# Designing a Minibinder for a Zinc-Finger Protein

The target is a zinc-finger protein from Saccharomonospora viridis, or possibly one domain of it.

Target sequence: MERYVWARFFWQQARDKRGVPRRHVCDTARNNNRRPETGTAFTALCSTTVTPHPDDDDTVKGTCFAPACQVCTILLARAMNWNDGELGQLVQTFHWTHADIALLATALDITRSEARRLLTAWTDAAK

Starting binder sequence: MKKYRRVRAFFLEMAREDAENYVSKLIKENNINADPEELVDEVMEKLDKSLDEREYLDAAKIYAELRELIDEVIEKYKR

In silico complex, binder last:
Amino acid sequence: MERYVWARFFWQQARDKRGVPRRHVCDTARNNNRRPETGTAFTALCSTTVTPHPDDDDTVKGTCFAPACQVCTILLARAMNWNDGELGQLVQTFHWTHADIALLATALDITRSEARRLLTAWTDAAK
Amino acid sequence: MKKYRRVRAFFLEMAREDAENYVSKLIKENNINADPEELVDEVMEKLDKSLDEREYLDAAKIYAELRELIDEVIEKYKR
């Protein structure tokens, strides 16, 4: 299972339409079985359409170290069959703004209230 | 930080993949005569120790620290 996940899901630093860089997850099964390429948009696990930029791989400028997209991180762990307690522990490593909760809701195609309840349920399971 | 073992392993594995990629590139760009795996191991040992010293895990800070540790290790070997 985990070996299959590593063959399918790839981390890729990429930028949204506002130019904000984050390390997103590409599901290659939804990207014509291909890894992301510079200059080519893909839809991340978080549902955001993002495009890798040359600066996203530039070690000299150091612009290749953007933080991970927290919604992509949670959804990848879920795809790896993490249980609710483990997901709750992971959720607690992030700070969740209103915008983050809205993005999670969009990615899961649920309401913001449902996303808040899900986060609470995971956190409660992490005891 | 001993609890959260799976979360910690997850972030360390992700960080190691990034470190392997970027250390390899920096070794070439700076013409460093060193084994990439040894430098990655040094970076990861320092990161692992830093995480053990924390009471909580902050994912955003892990990535900032990884960058600093990679730069520190690379600078040590430039001469």
């Amino acid at each position: 299972m985990e070996r299959y996940v590593w063959a399918r899901f790839f981390w890729q630093q990429a930028r949204d339409k506002r130019g904000v860089p984050r390390r997103h997850v590409c599901d290659t099964a939804r990207n014509n079985n291909r890894r992301p390429e510079t200059g080519t948009a893909f839809t991340a696990l978080c549902s955001t359409t993002v495009t890798p930029h040359p600066d996203d791989d530039d070690t000299v400028k150091g612009t290749c170290f953007a933080p991970a997209c927290q919604v992509c991180t949670i959804l990848l762990a879920r795809a790896m069959n993490w249980n609710d307690g483990e997901l709750g522990q992971l959720v607690q490593t992030f700070h969740w703004t209103h915008a983050d909760i809205a993005l999670l809701a969009t990615a899961l195609d649920i309401t913001r209230s449902e996303a808040r309840r899900l986060l609470t349920a995971w956190t409660d399971a992490a005891k | 930080m001993k609890k959260y073992r799976r979360v910690r392993a997850f972030f360390l594995e992700m960080a190691r993949e990034d470190a392997e990629n970027y250390v390899s590139k920096l070794i070439k760009e700076n013409n460093i005569n060193a084994d990439p795996e040894e430098l990655v191991d040094e970076v990861m040992e320092k990161l692992d120790k830093s995480l053990d010293e924390r009471e909580y895990l902050d994912a955003a800070k892990i990535y900032a620290e990884l960058r600093e540790l990679i730069d520190e290790v690379i600078e040590k070997y430039k001469r």

All structures and outcomes described here are computed predictions, plausible but not verified by experiment.

## The first helix and its neighbours

Trial 1. What happens when the starting binder, our initial template, receives Arg6Ile, Val7Trp and Arg67Leu?

Prediction: These edits are expected to hurt greatly. In the template, binder Arg6 forms salt bridges with target Glu2 and Glu86, binder Val7 nestles against target Trp82, Gln89 and Leu90, and binder Arg67 meets target Gly62 and Phe65. The variant cannot be placed reliably, so its contacts are unknown. Lost charge and crowding by tryptophan are both plausible causes.

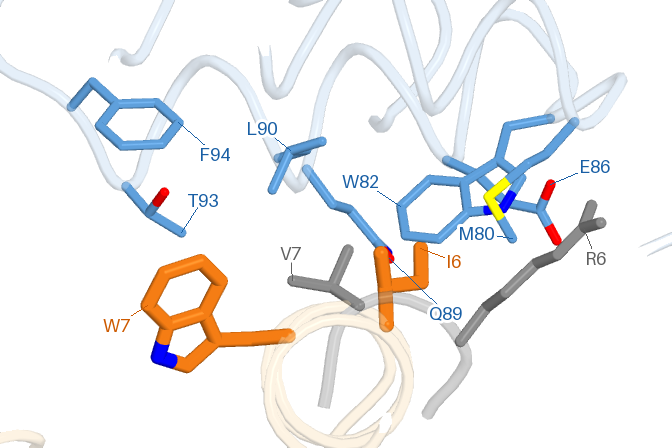
Arg6Ile and Val7Trp near target Trp82, Glu86 and Leu90, with old side chains gray, new ones orange and target residues blue. Only one of the repeated predictions is pictured each time, with dashes for its possible hydrogen bonds; the text goes by what most predictions agree on, which may be fewer bonds.

Trial 2. How does the template respond to Arg6Glu and Glu13Arg?

Prediction: It is predicted to bind far worse, with no dependable binding position. Both edits reverse a charge. Glutamate at binder position 6 would probably repel target Glu2 and Glu86, while arginine at 13 replaces a side chain that rests on target Trp6.

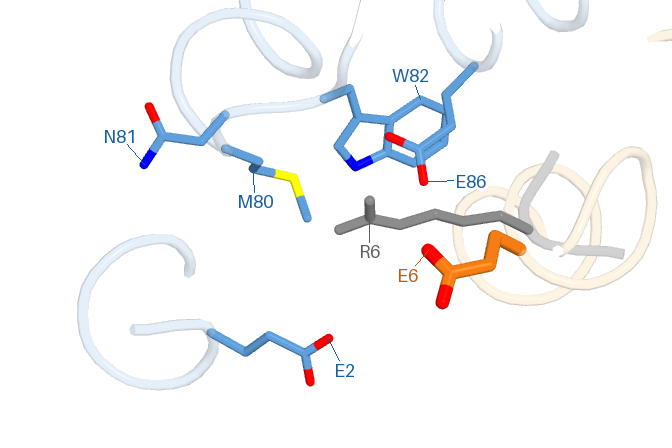
Arg6Glu beside target Glu2, Trp82 and Glu86.

Trial 3. What about Tyr4Leu, Arg6Tyr and Glu13Val?

Prediction: The combination is predicted to be very harmful, and no convincing complex emerges. Tyrosine at binder position 6 might still lean on target Trp82, but it cannot form salt bridges. The other edits may disturb packing on target Gln89 and Trp6.

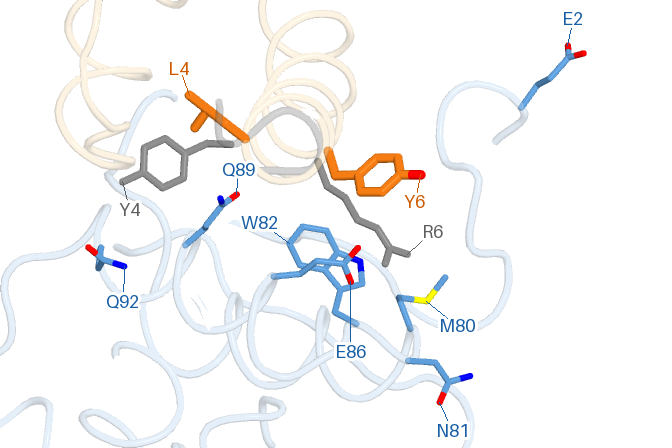
Arg6Tyr and Tyr4Leu with target Trp82, Glu86 and Gln89.

Trial 4. What follows from Val7Asn, Met14Phe and Arg67Gln?

Prediction: Much worse binding is expected, and the binder's placement becomes uncertain even though it keeps Arg6. Polar asparagine probably suits the greasy surface of target Trp82 and Leu90 poorly. However, binder Met14, which touches target Trp11, changes too, and binder position 67 loses its charge.

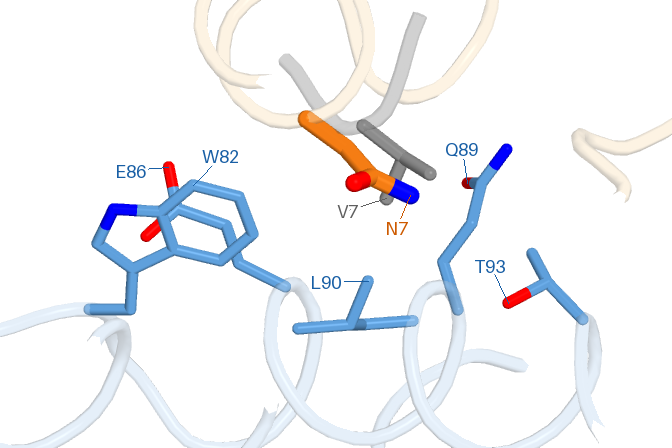
Val7Asn among target Trp82, Gln89 and Leu90.

Trial 5. How do Glu13Asp, Ala59Val and Tyr63Arg fare?

Prediction: They are expected to hurt badly, leaving no trustworthy arrangement. In the binder's third helix, Ala59 makes a backbone-to-backbone hydrogen bond with target Thr93 and lies against target Phe94. Such a close approach may leave little room for branched valine. The binder also gives up the ring that rests on target Pro67.

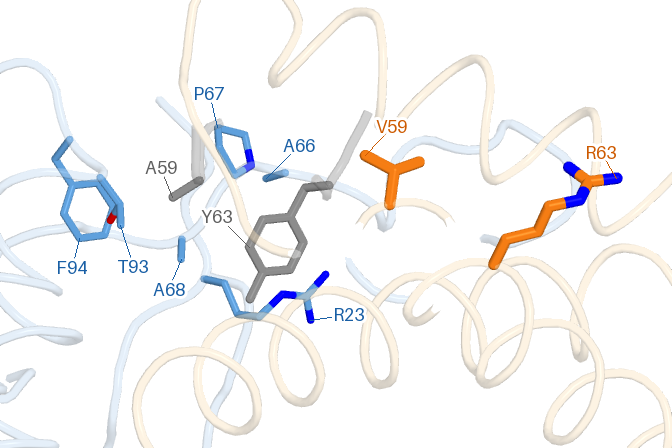
Ala59Val and Tyr63Arg near target Pro67, Thr93 and Phe94, with the two binders overlaid.

Trial 6. What is the effect of Arg6Asn, Glu13Asp and Tyr63Leu?

Prediction: This variant is predicted to bind far worse. It removes the charge facing target Glu86, shortens the side chain on target Trp6 and replaces the ring on target Pro67. With no reliable model of the complex, these effects cannot be separated.

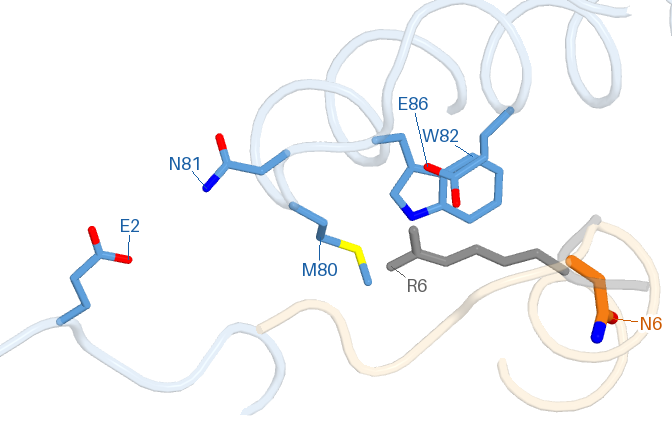
Arg6Asn beside target Glu2, Trp82 and Glu86.

## The target's Thr59–Pro67 loop and Trp82 patch

Trial 7. What do Lys25Ala and Leu66His do?

Prediction: The pair is predicted to be helpful, and both edits enter the template. Binder Lys25 has a salt bridge with target Asp57 and touches target Thr59, whereas alanine keeps only the Thr59 contact. Neither leucine nor histidine at binder position 66 contacts the target steadily here. The contacts do not explain the gain, though they suggest that this salt bridge is dispensable.

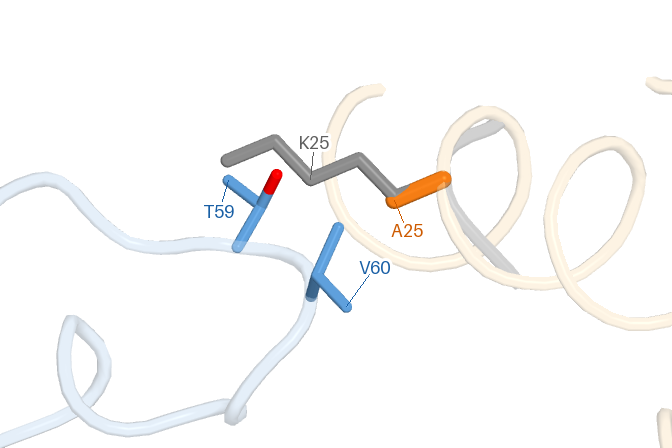
Lys25Ala near target Thr59 and Val60, with the two binders overlaid.

Trial 8. How does the updated template take Arg6Lys and Glu17Gln?

Prediction: The edits are expected to hurt. Lysine preserves both the salt bridge to target Glu86 and the packing on target Trp82, and binder residue 17 only grazes the target before and after. Elsewhere, binder Phe10 and Glu13 gain contacts while binder Tyr63 leaves target Pro67. No clear cause stands out.

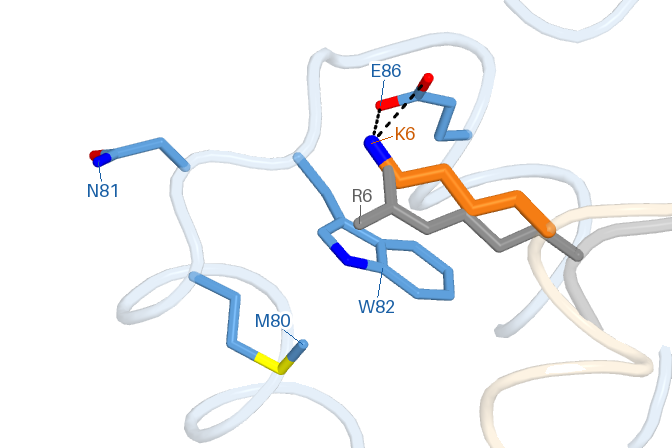
Arg6Lys beside target Trp82 and Glu86.

Trial 9. What comes of Met14Ile, Tyr63His and Arg67Lys?

Prediction: The design is predicted to bind far better, and all three edits join the template. Binder His63 keeps tyrosine's contact with target Pro67, gives up target Ala68, and now both lies against target Phe65 and hydrogen-bonds to its backbone. Binder Lys67 trades arginine's hydrogen bond to the target Gly62 backbone for packing on that same Phe65. Binder Ile14 touches target Trp11, as methionine does, and the binder's Phe10 and Phe11 gain hydrophobic contacts.

A closer fit around the target loop is a reasonable explanation, since histidine offers a compact ring that can also hydrogen-bond. Still, no single edit can take the credit.

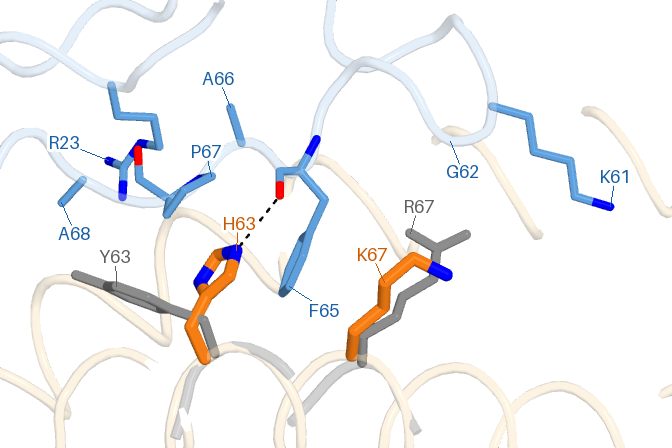
Tyr63His and Arg67Lys along target Gly62, Phe65 and Pro67.

Trial 10. Where do Arg6Phe, Ile14Thr and Asp58Asn lead?

Prediction: They are predicted to be very harmful, and the binder finds no convincing position. Phenylalanine cannot pair with the charge of target Glu86, and threonine offers target Trp11 less hydrophobic surface than isoleucine does. Either could matter. Binder Asp58 only brushes target Thr93 in the template.

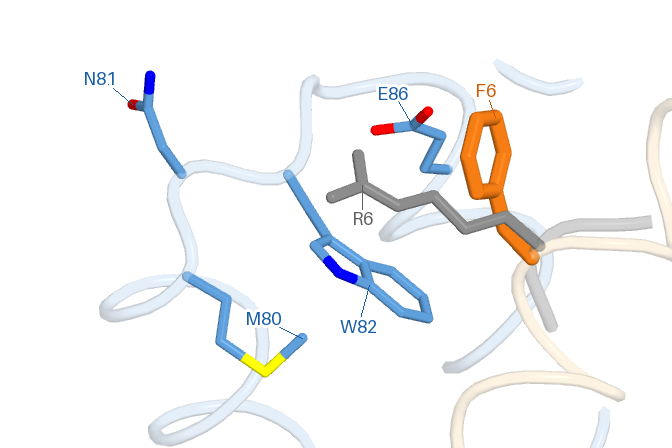
Arg6Phe beside target Trp82 and Glu86.

Trial 11. What happens with Ala25Asp and Lys67Tyr?

Prediction: Worse binding is expected. Binder Asp25 adds a hydrogen bond to target Thr59, and binder Tyr67 stays on target Phe65. However, packing is lost between binder Phe11, Asp18 and Tyr22 and target Phe94, Arg23 and Cys64, respectively. The new hydrogen bond may not make up for a looser fit elsewhere.

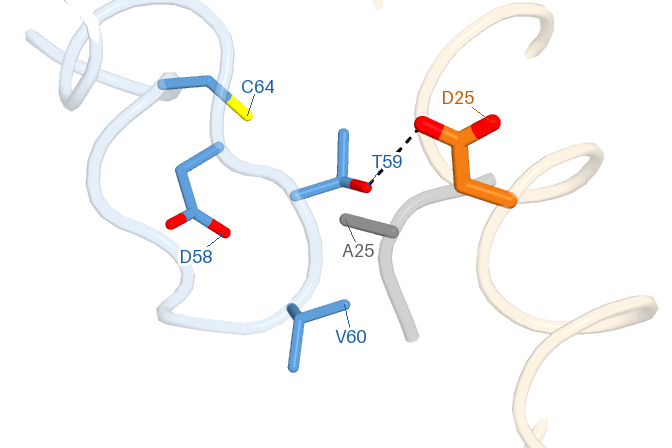
Ala25Asp near target Asp58, Thr59 and Cys64.

## The first helix, from target Arg23 to Leu90

Trial 12. How do Arg6Lys and Glu17Gln behave when combined with Asp18Ile?

Prediction: The set is predicted to be harmful. In this template, binder Glu17 and Asp18 both form salt bridges with target Arg23. The edits remove both, although binder Ile18 still lies against target Arg23 and Phe65, and binder Lys6 still pairs with target Glu86. The lost acids may contribute, but the first two edits were also unfavourable in trial 8, where Glu17 had no bridge to lose.

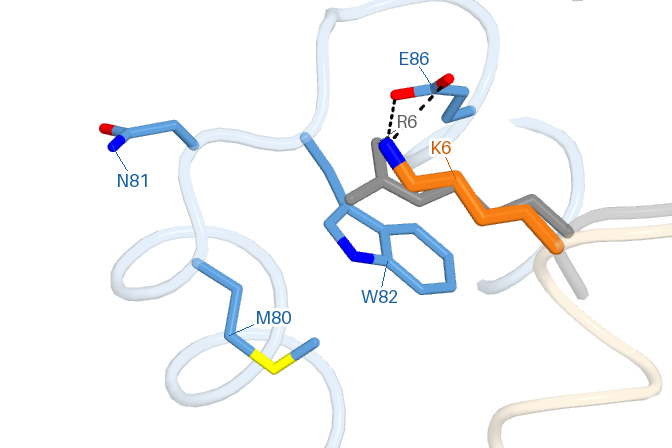
Arg6Lys with target Met80, Trp82 and Glu86.

Trial 13. What should we expect from Val7Ala, Glu29Arg and Lys67Ser?

Prediction: These edits are expected to hurt. Binder Ala7 reaches target Leu90 but loses valine's contacts with target Trp82 and Gln89, probably leaving the site underfilled. Binder Arg29 gains a contact with target Val60, and binder Ser67 still touches target Phe65, but these apparently do not compensate.

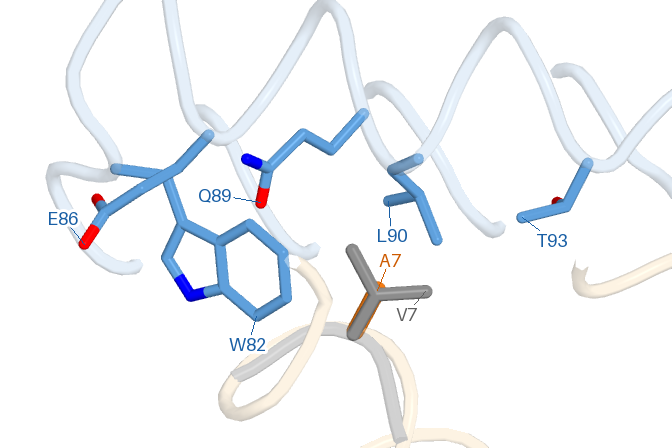
Val7Ala among target Trp82, Gln89 and Leu90.

Trial 14. How does the template respond to Tyr4Gln and Asp18Val?

Prediction: The pair is predicted to be harmless but no improvement, so the template stays as it is. Binder residue 4 hardly meets the target in either form. Binder Val18 loses the salt bridge to target Arg23 while still resting on that residue and on target Phe65. The bridge seems dispensable, perhaps because binder Glu17 remains available to pair with the arginine.

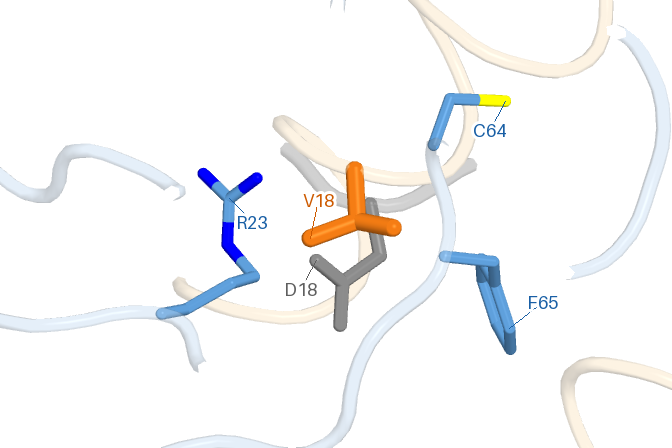
Asp18Val near target Arg23, Cys64 and Phe65.

Trial 15. What is the effect of Lys3Gln and Arg6Phe?

Prediction: The variant is predicted to bind much worse. Binder Phe6 lies against target Trp82 and Glu86 but makes no salt bridge, and binder position 3 loses a backbone hydrogen bond with target Gln89. Packing alone seems a poor substitute for these polar links, though their separate roles are untested.

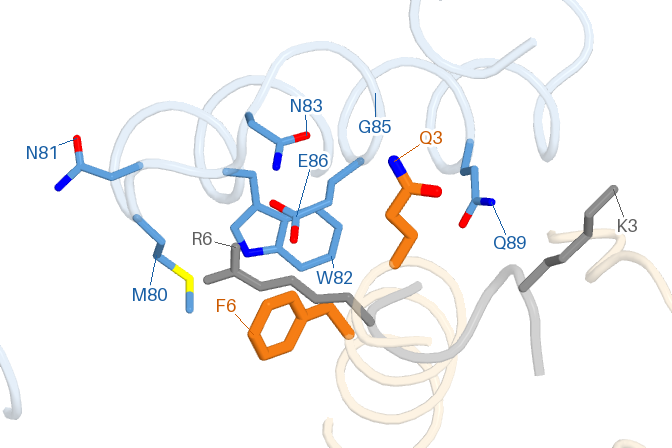
Arg6Phe and Lys3Gln near target Trp82, Glu86 and Gln89.

Trial 16. What about Phe11Asp, Glu13Arg and Ala25Val?

Prediction: They are expected to hurt severely, and the complex cannot be modelled with confidence. Binder Phe11 normally covers target Leu90, Thr93 and Phe94, and burying a charged aspartate there is likely to be costly. The other edits, facing target Met1 and Thr59, may add to the damage.

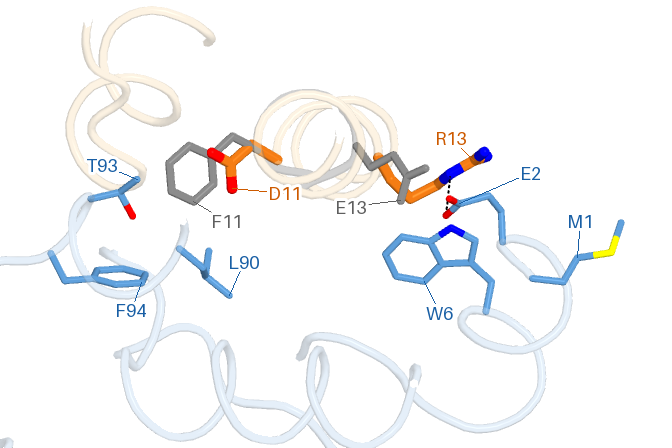
Glu13Arg and Phe11Asp with target Met1, Trp6, Leu90 and Phe94.

Trial 17. How do Arg6Phe, Val7Leu and Leu26Asn fare?

Prediction: Far worse binding is predicted, and the binder shifts on the target. The salt bridge to target Glu86 disappears, binder Leu7 touches target Thr93 instead of valine's partners, and binder Phe10 and Phe11 both lose target Leu90. Binder Asn26 only skims the target. Leucine may be too large for valine's site, but Arg6Phe also appears in other strongly unfavourable trials.

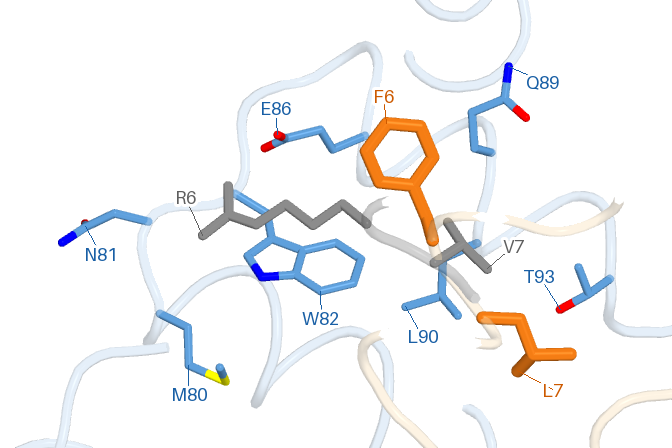
Arg6Phe and Val7Leu near target Trp82, Glu86, Leu90 and Thr93.

## The whole interface

The best design is the template from trial 9, carrying Met14Ile, Lys25Ala, Tyr63His, Leu66His and Arg67Lys. It is predicted to bind far better than the starting binder, with a confidently modelled interface.

Final binder sequence: MKKYRRVRAFFLEIAREDAENYVSALIKENNINADPEELVDEVMEKLDKSLDEREYLDAAKIHAEHKELIDEVIEKYKR

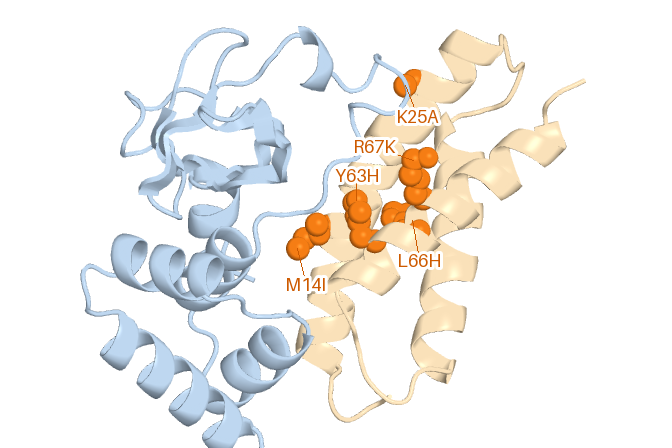
The final complex, with the target pale blue, the binder pale orange and side chains that differ from the start as orange spheres.

The predictions favor a hydrophobic core on the binder's first helix. Binder Val7, Phe10 and Phe11 cover the target surface around Trp82, Leu90 and Phe94, while binder Ile14 meets target Trp11. Beside this core, they favor binder Arg6, which both rests on target Trp82 and pairs with target Glu86. Every trial replacing it fares worse, least so with lysine, although it is never edited alone.

Around target Phe65, the favored design gathers binder Tyr22, His63, His66, Lys67 and Ile70, with His63 bonding to the target backbone. It keeps small alanines at binder positions 25 and 59, against target Thr59 and Thr93. It also places acids near target Arg23, though binder Asp18 appears replaceable while Glu17 remains.

Because the edits come in groups, the cautions are inferences. The predictions argue against removing the positive charge at binder position 6, changing the size or polarity of position 7, burying a charge at 11, or adding bulk at 59.